The binder covers a mostly helical surface of MJ0127, a putative RNase from Methanocaldococcus jannaschii, where a hydrophobic pocket lies beside exposed polar and charged side chains. All structures and binding outcomes here are computed predictions, and none has been measured in an assay.

Target sequence: MPKKDVRAFLYDILENMKDIIDFTNDMTFDEFLKDKKTQKAVIRSLEVIGEAVKNLPEDFINKYPQVPWKGMARLRDKLIHHYFGINYEIIWDIVINKVPNDIKEIEEIIKDIEGEDENSI

Starting nanobody (VHH): EVQLVESGGGLVQPGRSLTLSCAASGFTVTNFFMGWYRQAPGKQRELVAAIAQFWTLYADSVKGRFTISRDNAKNSIYLQMNSLRPEDTALYYCAAAKSWDVNFYWGQGTQVTVSS

Backbone model:
């Protein structure tokens, strides 16, 4: 797969993760449970992340196992098929405990890919 | 292989206490979302309590009576149930979700029966 196509999907993932952080900044879980607008915005961002992951080549995913790509794709599938009865406690755990670390990992992958482009010239 | 094994259920009188345990294997509980869920006959499964790296959560019906805790050295979570009521009668499940994973790992459940 072309490196430019992979980079575009990684950028989509990264931007939506950063959006999630911005949407929930300074928010408590009790506030999140009462804020339907923020809930919908976070869920939409998670869906976009999972859809972008589904477009990544399998060999790319296997090269960077430090990112839980398969979990991201599977979460998107659950959100679109089982919208009723969403476990907001899991959503909040992803927001608080997973997204900040995964942002760092994806930023490192993008730098690695961009460094390969520079060295290729 | 991920496994969750609940223990500590039983028959108890109203007002008494019970401690449930969930021993995990195949992963480290520190990095998982873990929870206690319960299902009474004819009702939907409901969250009782959850614990994650930086937060805990309780259902309103158990606040002040139940306490979830984690022991990383024993790779286990616990549910301390005080002031038990007949309404707490249910099959109690331990559940875990890994990072971004929508698939819960479930235990087989342990029965709690609160009856005179």
């Amino acid at each position: 797969m072309p490196k430019k196509d992979v980079r575009a999907f990684l950028y989509d993932i990264l931007e939506n993760m950063k959006d999630i952080i911005d949407f929930t900044n300074d928010m408590t879980f009790d506030e999140f449970l009462k804020d339907k607008k923020t809930q919908k915005a976070v869920i939409r961002s998670l869906e976009v992340i999972g859809e972008a992951v589904k477009n990544l080549p399998e060999d790319f995913i296997n090269k960077y196992p430090q990112v839980p790509w398969k979990g991201m794709a599977r979460l998107r599938d659950k959100l679109i098929h089982h919208y009723f009865g969403i476990n907001y406690e899991i959503i909040w755990d992803i927001v608080i405990n997973k997204v900040p670390n995964d942002i760092k990992e994806i930023e490192e992958i993008i730098k690695d890919i961009e460094g390969e482009d520079e060295n290729s010239i | 292989e991920v496994q969750l094994v609940e223990s500590g259920g039983g028959l108890v009188q109203p007002g008494r206490s019970l401690t449930l345990s969930c021993a995990a294997s195949g992963f480290t509980v520190t990095n998982f979302f873990m929870g206690w869920y319960r299902q009474a006959p004819g009702k939907q499964r409901e969250l009782v309590a959850a614990i994650a790296q930086f937060w805990t959560l309780y259902a309103d019906s158990v606040k002040g009576r139940f306490t979830i805790s984690r022991d990383n050295a024993k790779n286990s979570i616990y549910l301390q149930m005080n002031s038990l009521r007949p309404e707490d009668t249910a099959l109690y499940y331990c559940a875990a979700a890994k990072s971004w994973d929508v698939n819960f790992y479930w235990g087989q459940g342990t029965q709690v029966t609160v009856s005179s």

Numbering runs sequentially along each chain, without an antibody scheme. At the start, the binder's CDR3 places W100 among target residues including L46, M72, L75 and I94, with a hydrogen bond to target D102. CDR1, CDR2 and the framework mainly cover the target from E89 to K98. Each round mutates the current lead, the best design so far.

## Round 1

Together, F33L in CDR1, W55N in CDR2 and N103E in CDR3 are predicted to be strongly advantageous. L33 keeps the phenylalanine's contacts with target E89, I90 and D93. Position 55 trades packing against target W92 and D93 for a hydrogen bond to N97, while E103 forms a salt bridge with target K78. Binder K63 also pairs with target D30, although binder D60 comes near that like charge. Better polar matching may explain the gain, and all three mutations enter the current lead.

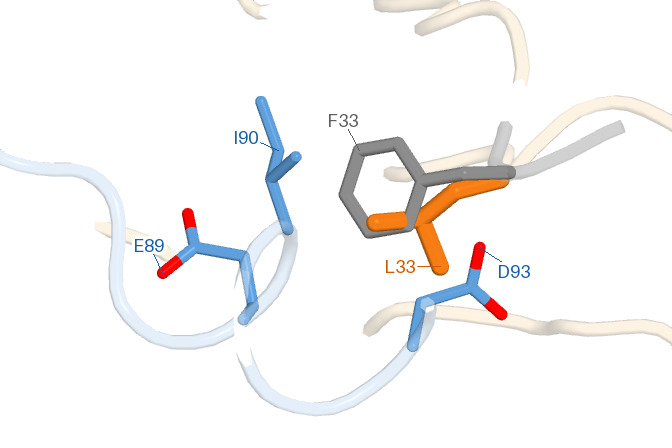
F33L beside target E89, I90 and D93, with the old side chain gray, the new one orange and target residues blue. Only one of the repeated predictions is pictured each time, with dashes for its possible hydrogen bonds; the text follows the consensus of the predictions, so the two can differ.

## Round 2

N31G in CDR1, with F54K and L57I in CDR2, is predicted to be tolerated, with no real change. G31 and K54 make backbone hydrogen bonds to target K98 and N97, respectively, while I57 keeps target F29 but loses E89 and W92. Gains and losses may cancel, and the current lead stays.

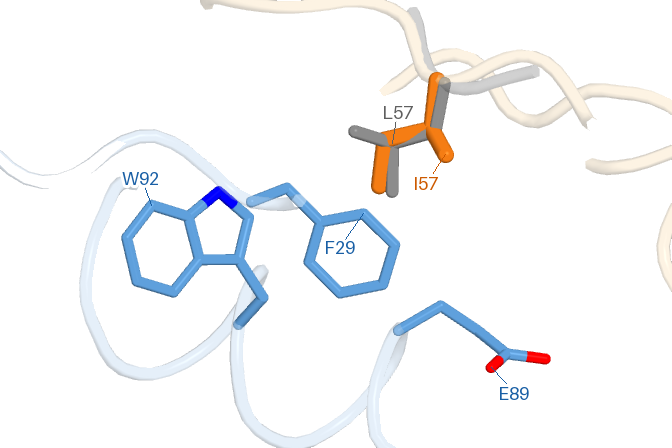
L57I with target F29, E89 and W92.

## Round 3

The prediction for A52Q and F54S in CDR2, plus A97F in CDR3, is strongly damaging. The binder can no longer be placed reliably. Its A52 lay at the edge of target D93 and N97, and A97 rested on target I90, so larger side chains may not fit there. The mutations are dropped.

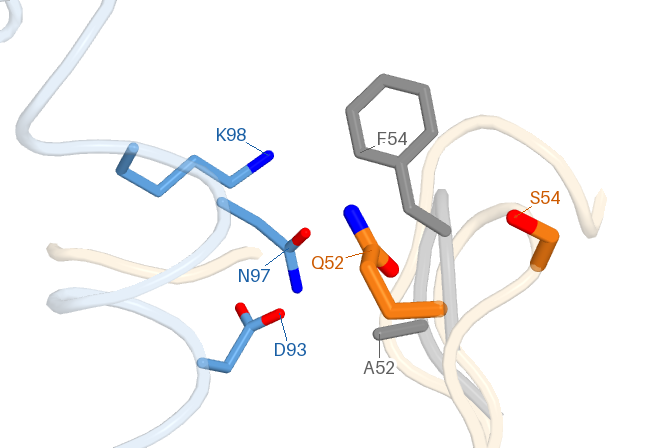
A52Q and F54S with target D93, N97 and K98.

## Round 4

Pairing A52G in CDR2 with D101S in CDR3 is predicted to be advantageous. Position 52 still only grazes the target, but its neighbours engage: Q53 and F54 with target N97, and N55 with target I96. Glycine may let the loop settle closer. S101 replaces a salt bridge to target R74 with a backbone hydrogen bond. Both mutations join the current lead, their separate effects unknown.

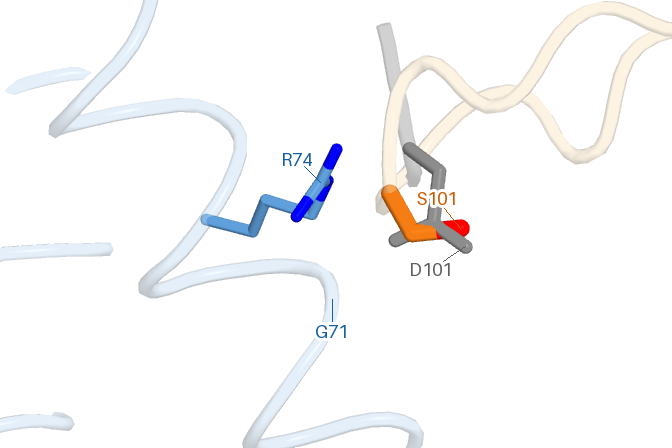
D101S with target G71 and R74.

## Round 5

T30I in CDR1, with Q53D and F54K in CDR2, is predicted to be damaging. Position 30 makes no lasting contact either way. D53 adds a salt bridge to target K98, but K54 loses the ring's packing against target N97, and binder L33, Y37 and L47 stop packing against target E89. Those losses may outweigh the new charge pair, and the set is discarded.

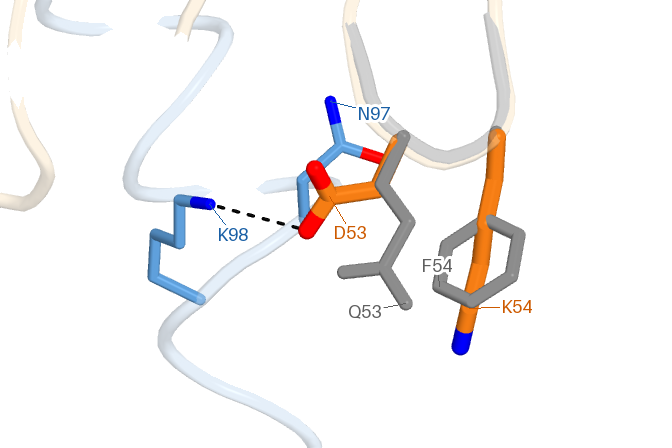
Q53D and F54K with target N97 and K98.

## Round 6

N31G, F54K and L57I return on the updated lead and are predicted to be damaging. G31 keeps the backbone bond to target K98, but K54 loses packing on target N97, I57 leaves target E89 and W92, and framework Y37 loses its hydrogen bond to E89. Unlike in round 2, F54 is already engaged, so replacing it may cost more.

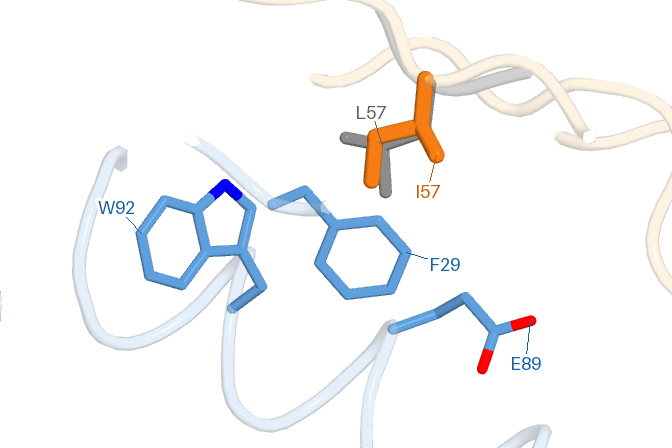
L57I near target F29, E89 and W92.

## Round 7

Combining Q53E, F54K and L57I in CDR2 is damaging in the prediction. E53 lies against target N97 as glutamine did, while K54 retains only its backbone bond there. I57 loses target W92, and binder N55 loses target I96. Looser CDR2 packing is a plausible cause, and the current lead stands.

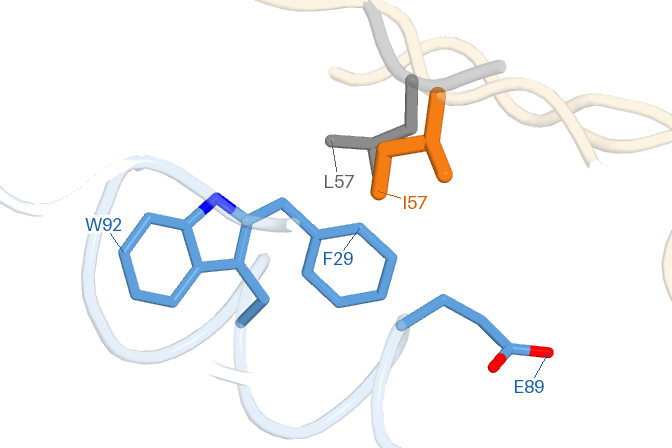
L57I alongside target F29, E89 and W92.

## Round 8

N55T in CDR2 and W100M in CDR3 are predicted to be strongly damaging. No dependable binding mode emerges. Methionine cannot reproduce tryptophan's broad ring in the pocket or its hydrogen bond to target D102, and threonine may not reach target N97 as asparagine does. Either change could be responsible, and neither is kept.

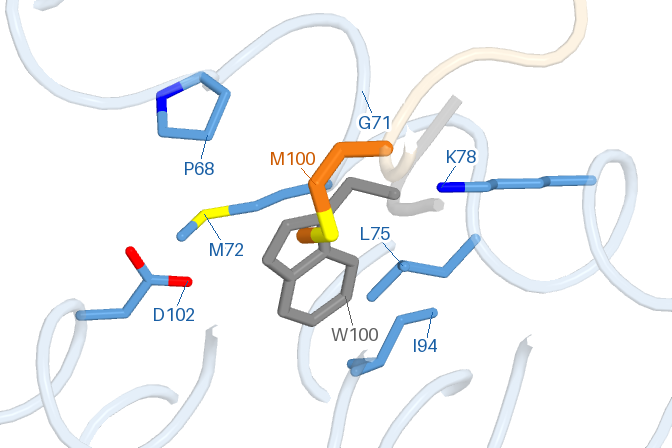
W100M among target P68, G71, M72, L75, K78, I94 and D102.

## Round 9

With N55L and L57I, both in CDR2, the predicted effect is strongly damaging. L55 rests against target W92 and D93, as the original tryptophan did, giving up I96 and the hydrogen bond to N97. I57 loses target W92. Since L57I was part of a tolerated set in round 2, the missing amide at binder position 55 is the likelier cause.

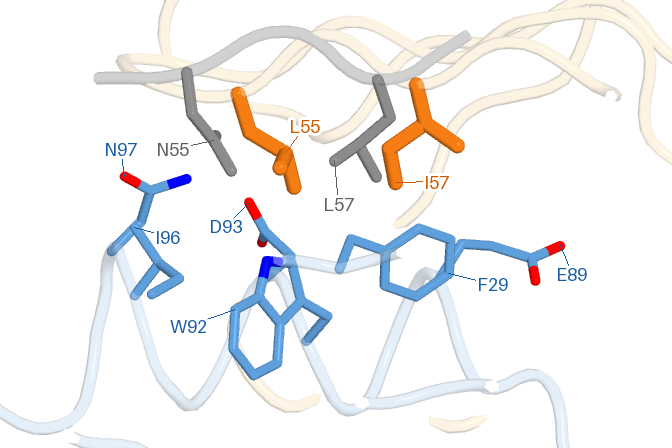
N55L and L57I with target F29, E89, W92, D93, I96 and N97.

## Round 10

Q53A and L57I in CDR2, with S101D in CDR3, are predicted to be damaging. A53 still touches target N97, and D101 restores the salt bridge to target R74. However, I57 loses target W92, binder N31 its bond to target K98, and binder N55 its contact with target I96. These scattered losses may add up, and the current lead is unchanged.

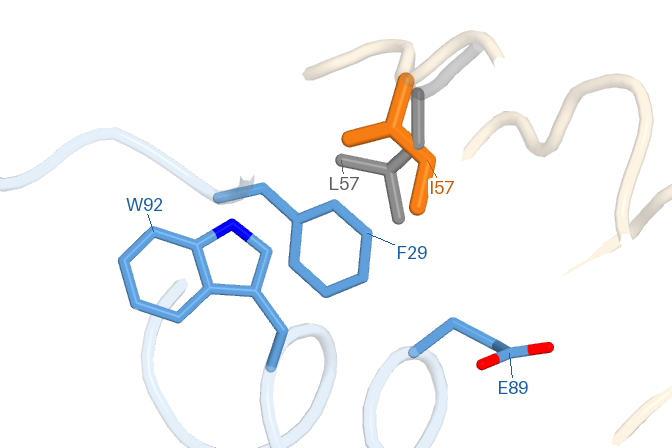
L57I beside target F29, E89 and W92.

## Round 11

The pair Q53P in CDR2 and S101D in CDR3 is predicted to be strongly damaging. P53 stays against target N97, and D101 pairs with target R74, but binder S99 loses target I90 and its hydrogen bond to D93. Proline may constrain the loop unfavorably, though the contacts alone do not explain so large a drop.

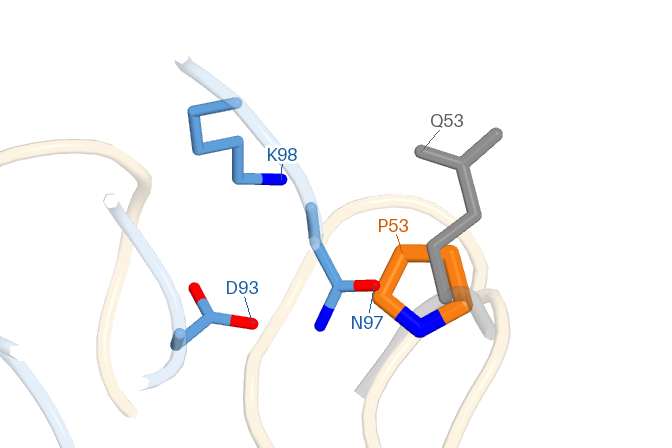
Q53P with target D93, N97 and K98.

## Round 12

L33H, N55Y and W100M, one in each CDR, are strongly damaging by prediction. The binder's position becomes uncertain. The set puts a polar ring where leucine met target I90, a bulky one where asparagine bonded to target N97, and a slimmer side chain in the pocket. Any of these could contribute, and all are dropped.

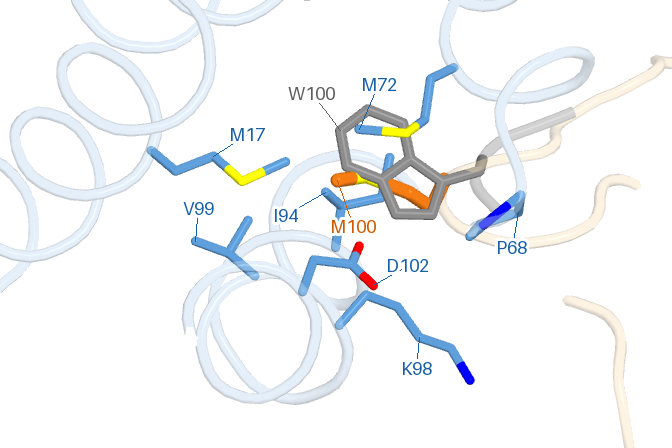
W100M with target M17, P68, M72, I94, K98, V99 and D102.

## Round 13

Within CDR3, W100L and V102L are predicted to be strongly damaging. The modelled complex is too uncertain for new contacts to be read. Leucine, like methionine, probably underfills the pocket, and its side chain cannot hydrogen-bond to target D102. A cost from enlarging binder V102, beside target L75 and K78, is also possible.

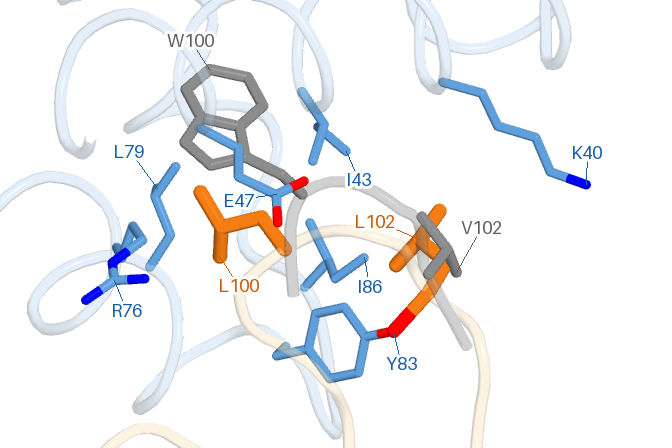
W100L and V102L, with the old binder laid onto the new pose, near target K40, I43, E47, R76, L79, Y83 and I86.

## Round 14

Q53E and L57I in CDR2, plus S101D in CDR3, are predicted to be tolerated, and the current lead stays. E53 keeps target N97, I57 loses target W92, and D101 pairs with target R74. This design differs from round 10 only at binder position 53, suggesting that glutamate suits it better than alanine, perhaps because target K98 is nearby.

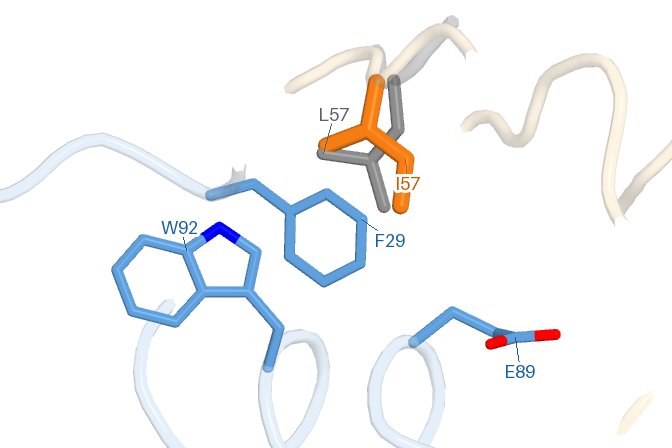
L57I with target F29, E89 and W92.

## Round 15

A damaging effect is predicted for F54N in CDR2 with F104L in CDR3. N54 exchanges packing on target N97 for an added hydrogen bond, while L104 keeps target I90 but loses N87. Binder S99 also loses its bond to target D93. Aromatic surface seems useful at one or both positions, and both phenylalanines remain.

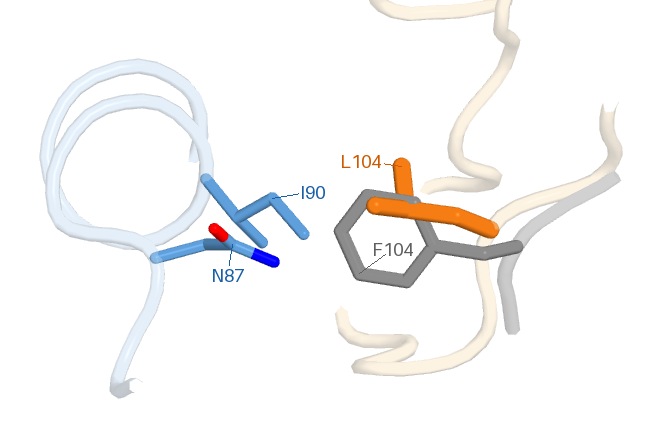
F104L with target N87 and I90.

## Round 16

L33Y in CDR1, N55L in CDR2 and S99I in CDR3 are predicted to be strongly damaging. No convincing placement is found. The small S99 sat among target I90, D93 and I94 and hydrogen-bonded to D93, whereas isoleucine adds bulk and lacks the hydroxyl. Y33 may crowd the same patch, and N55L is already suspect from round 9.

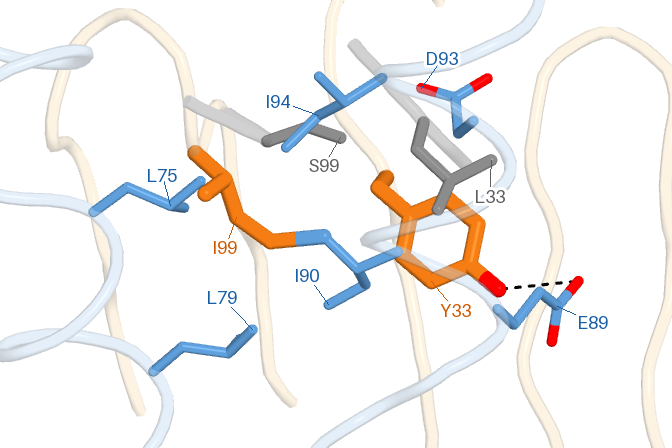
S99I and L33Y with target L75, L79, E89, I90, D93 and I94.

## Round 17

N31G in CDR1, Q53D in CDR2 and V102Q in CDR3 are predicted to be advantageous. G31 preserves the backbone bond to target K98, Q102 meets target L75 and K78 as valine did, and D53 only brushes target N97. The contacts do not explain the gain, although an acid near target K98 may help. All three enter the current lead.

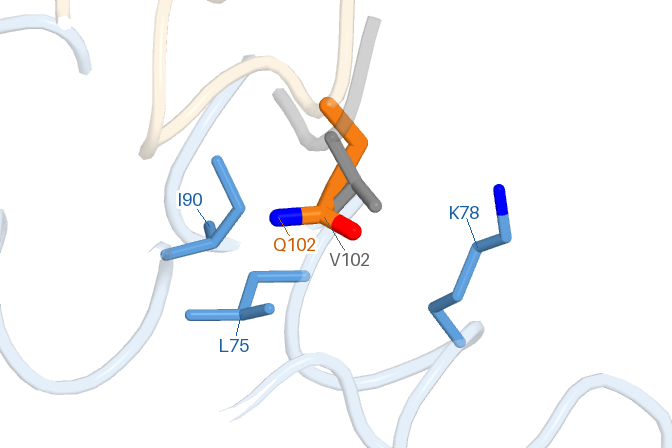
V102Q with target L75, K78 and I90.

## Round 18

For D53A and F54R in CDR2 with S101D in CDR3, the prediction is strongly damaging. R54 hydrogen-bonds to target I96 and N97, A53 rests on N97, and D101 pairs with target R74. Meanwhile, binder G31, N55 and L57 lose contacts with target K98, I96 and E89, respectively. Removing the ring and making CDR2 more positive near target K98 may outweigh the added bonds.

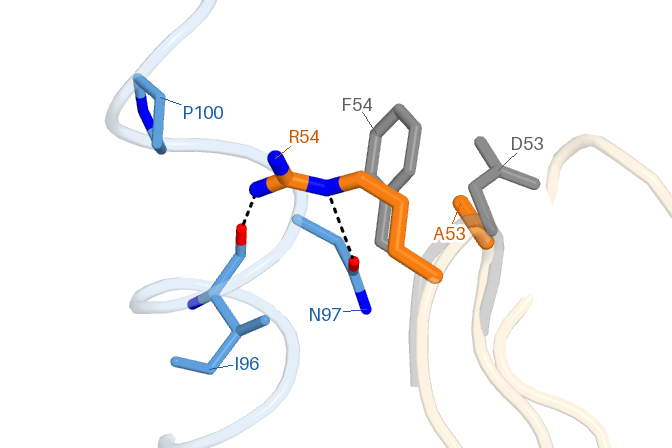
F54R and D53A with target I96, N97 and P100.

## Round 19

L57I in CDR2, with S101D and Q102V in CDR3, is predicted to be tolerated, leaving the current lead in place. I57 loses target W92, and D101 only skims target G71 and R74, while binder E103 forms a salt bridge with R74. V102 keeps target L75 and K78, suggesting that glutamine is not essential there.

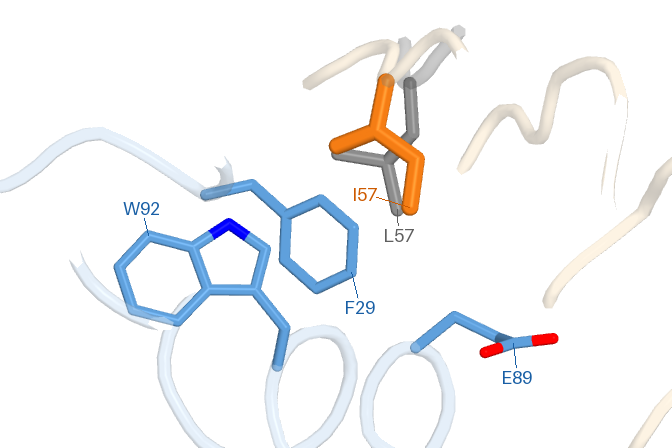
L57I near target F29, E89 and W92.

## The resulting design

The best design comes from round 17 and carries N31G, F33L, A52G, Q53D, W55N, D101S, V102Q and N103E. Together they are predicted to be strongly advantageous over the start, with a confidently modelled interface.

Final sequence: EVQLVESGGGLVQPGRSLTLSCAASGFTVTGFLMGWYRQAPGKQRELVAAIGDFNTLYADSVKGRFTISRDNAKNSIYLQMNSLRPEDTALYYCAAAKSWSQEFYWGQGTQVTVSS

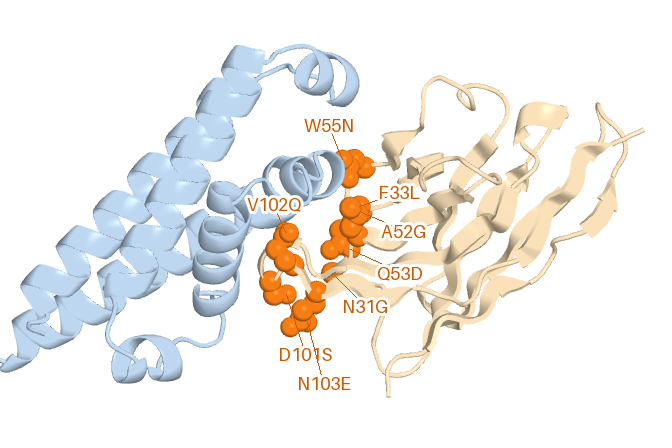
The whole final complex, with the target pale blue, the binder pale orange and side chains that differ from the start as orange spheres.

## What this target wants

The predictions favor tryptophan at binder position 100, filling the hydrophobic pocket and bonding to target D102. They also favor compact polar residues at 55 and 99: asparagine for target N97 and serine for target D93. Every set that replaces W100, N55 or S99 is predicted to be strongly damaging, although none is mutated alone.

Around these, the favored binder packs L33 and F104 against target I90, F54 against target N97 and L57 against target F29, E89 and W92, with Y37 bonding to E89. Binder position 52 appears best kept small, and 53 acidic or glutamine. There is some latitude for isoleucine at 57, aspartate at 101 and valine or glutamine at 102.

The predictions argue against bulk at binder positions 52, 97 and 99, hydrophobic residues at 55, alanine or proline at 53, and replacing F54 once it is engaged. Extra salt bridges or hydrogen bonds do not reliably improve predicted binding when nearby packing is lost.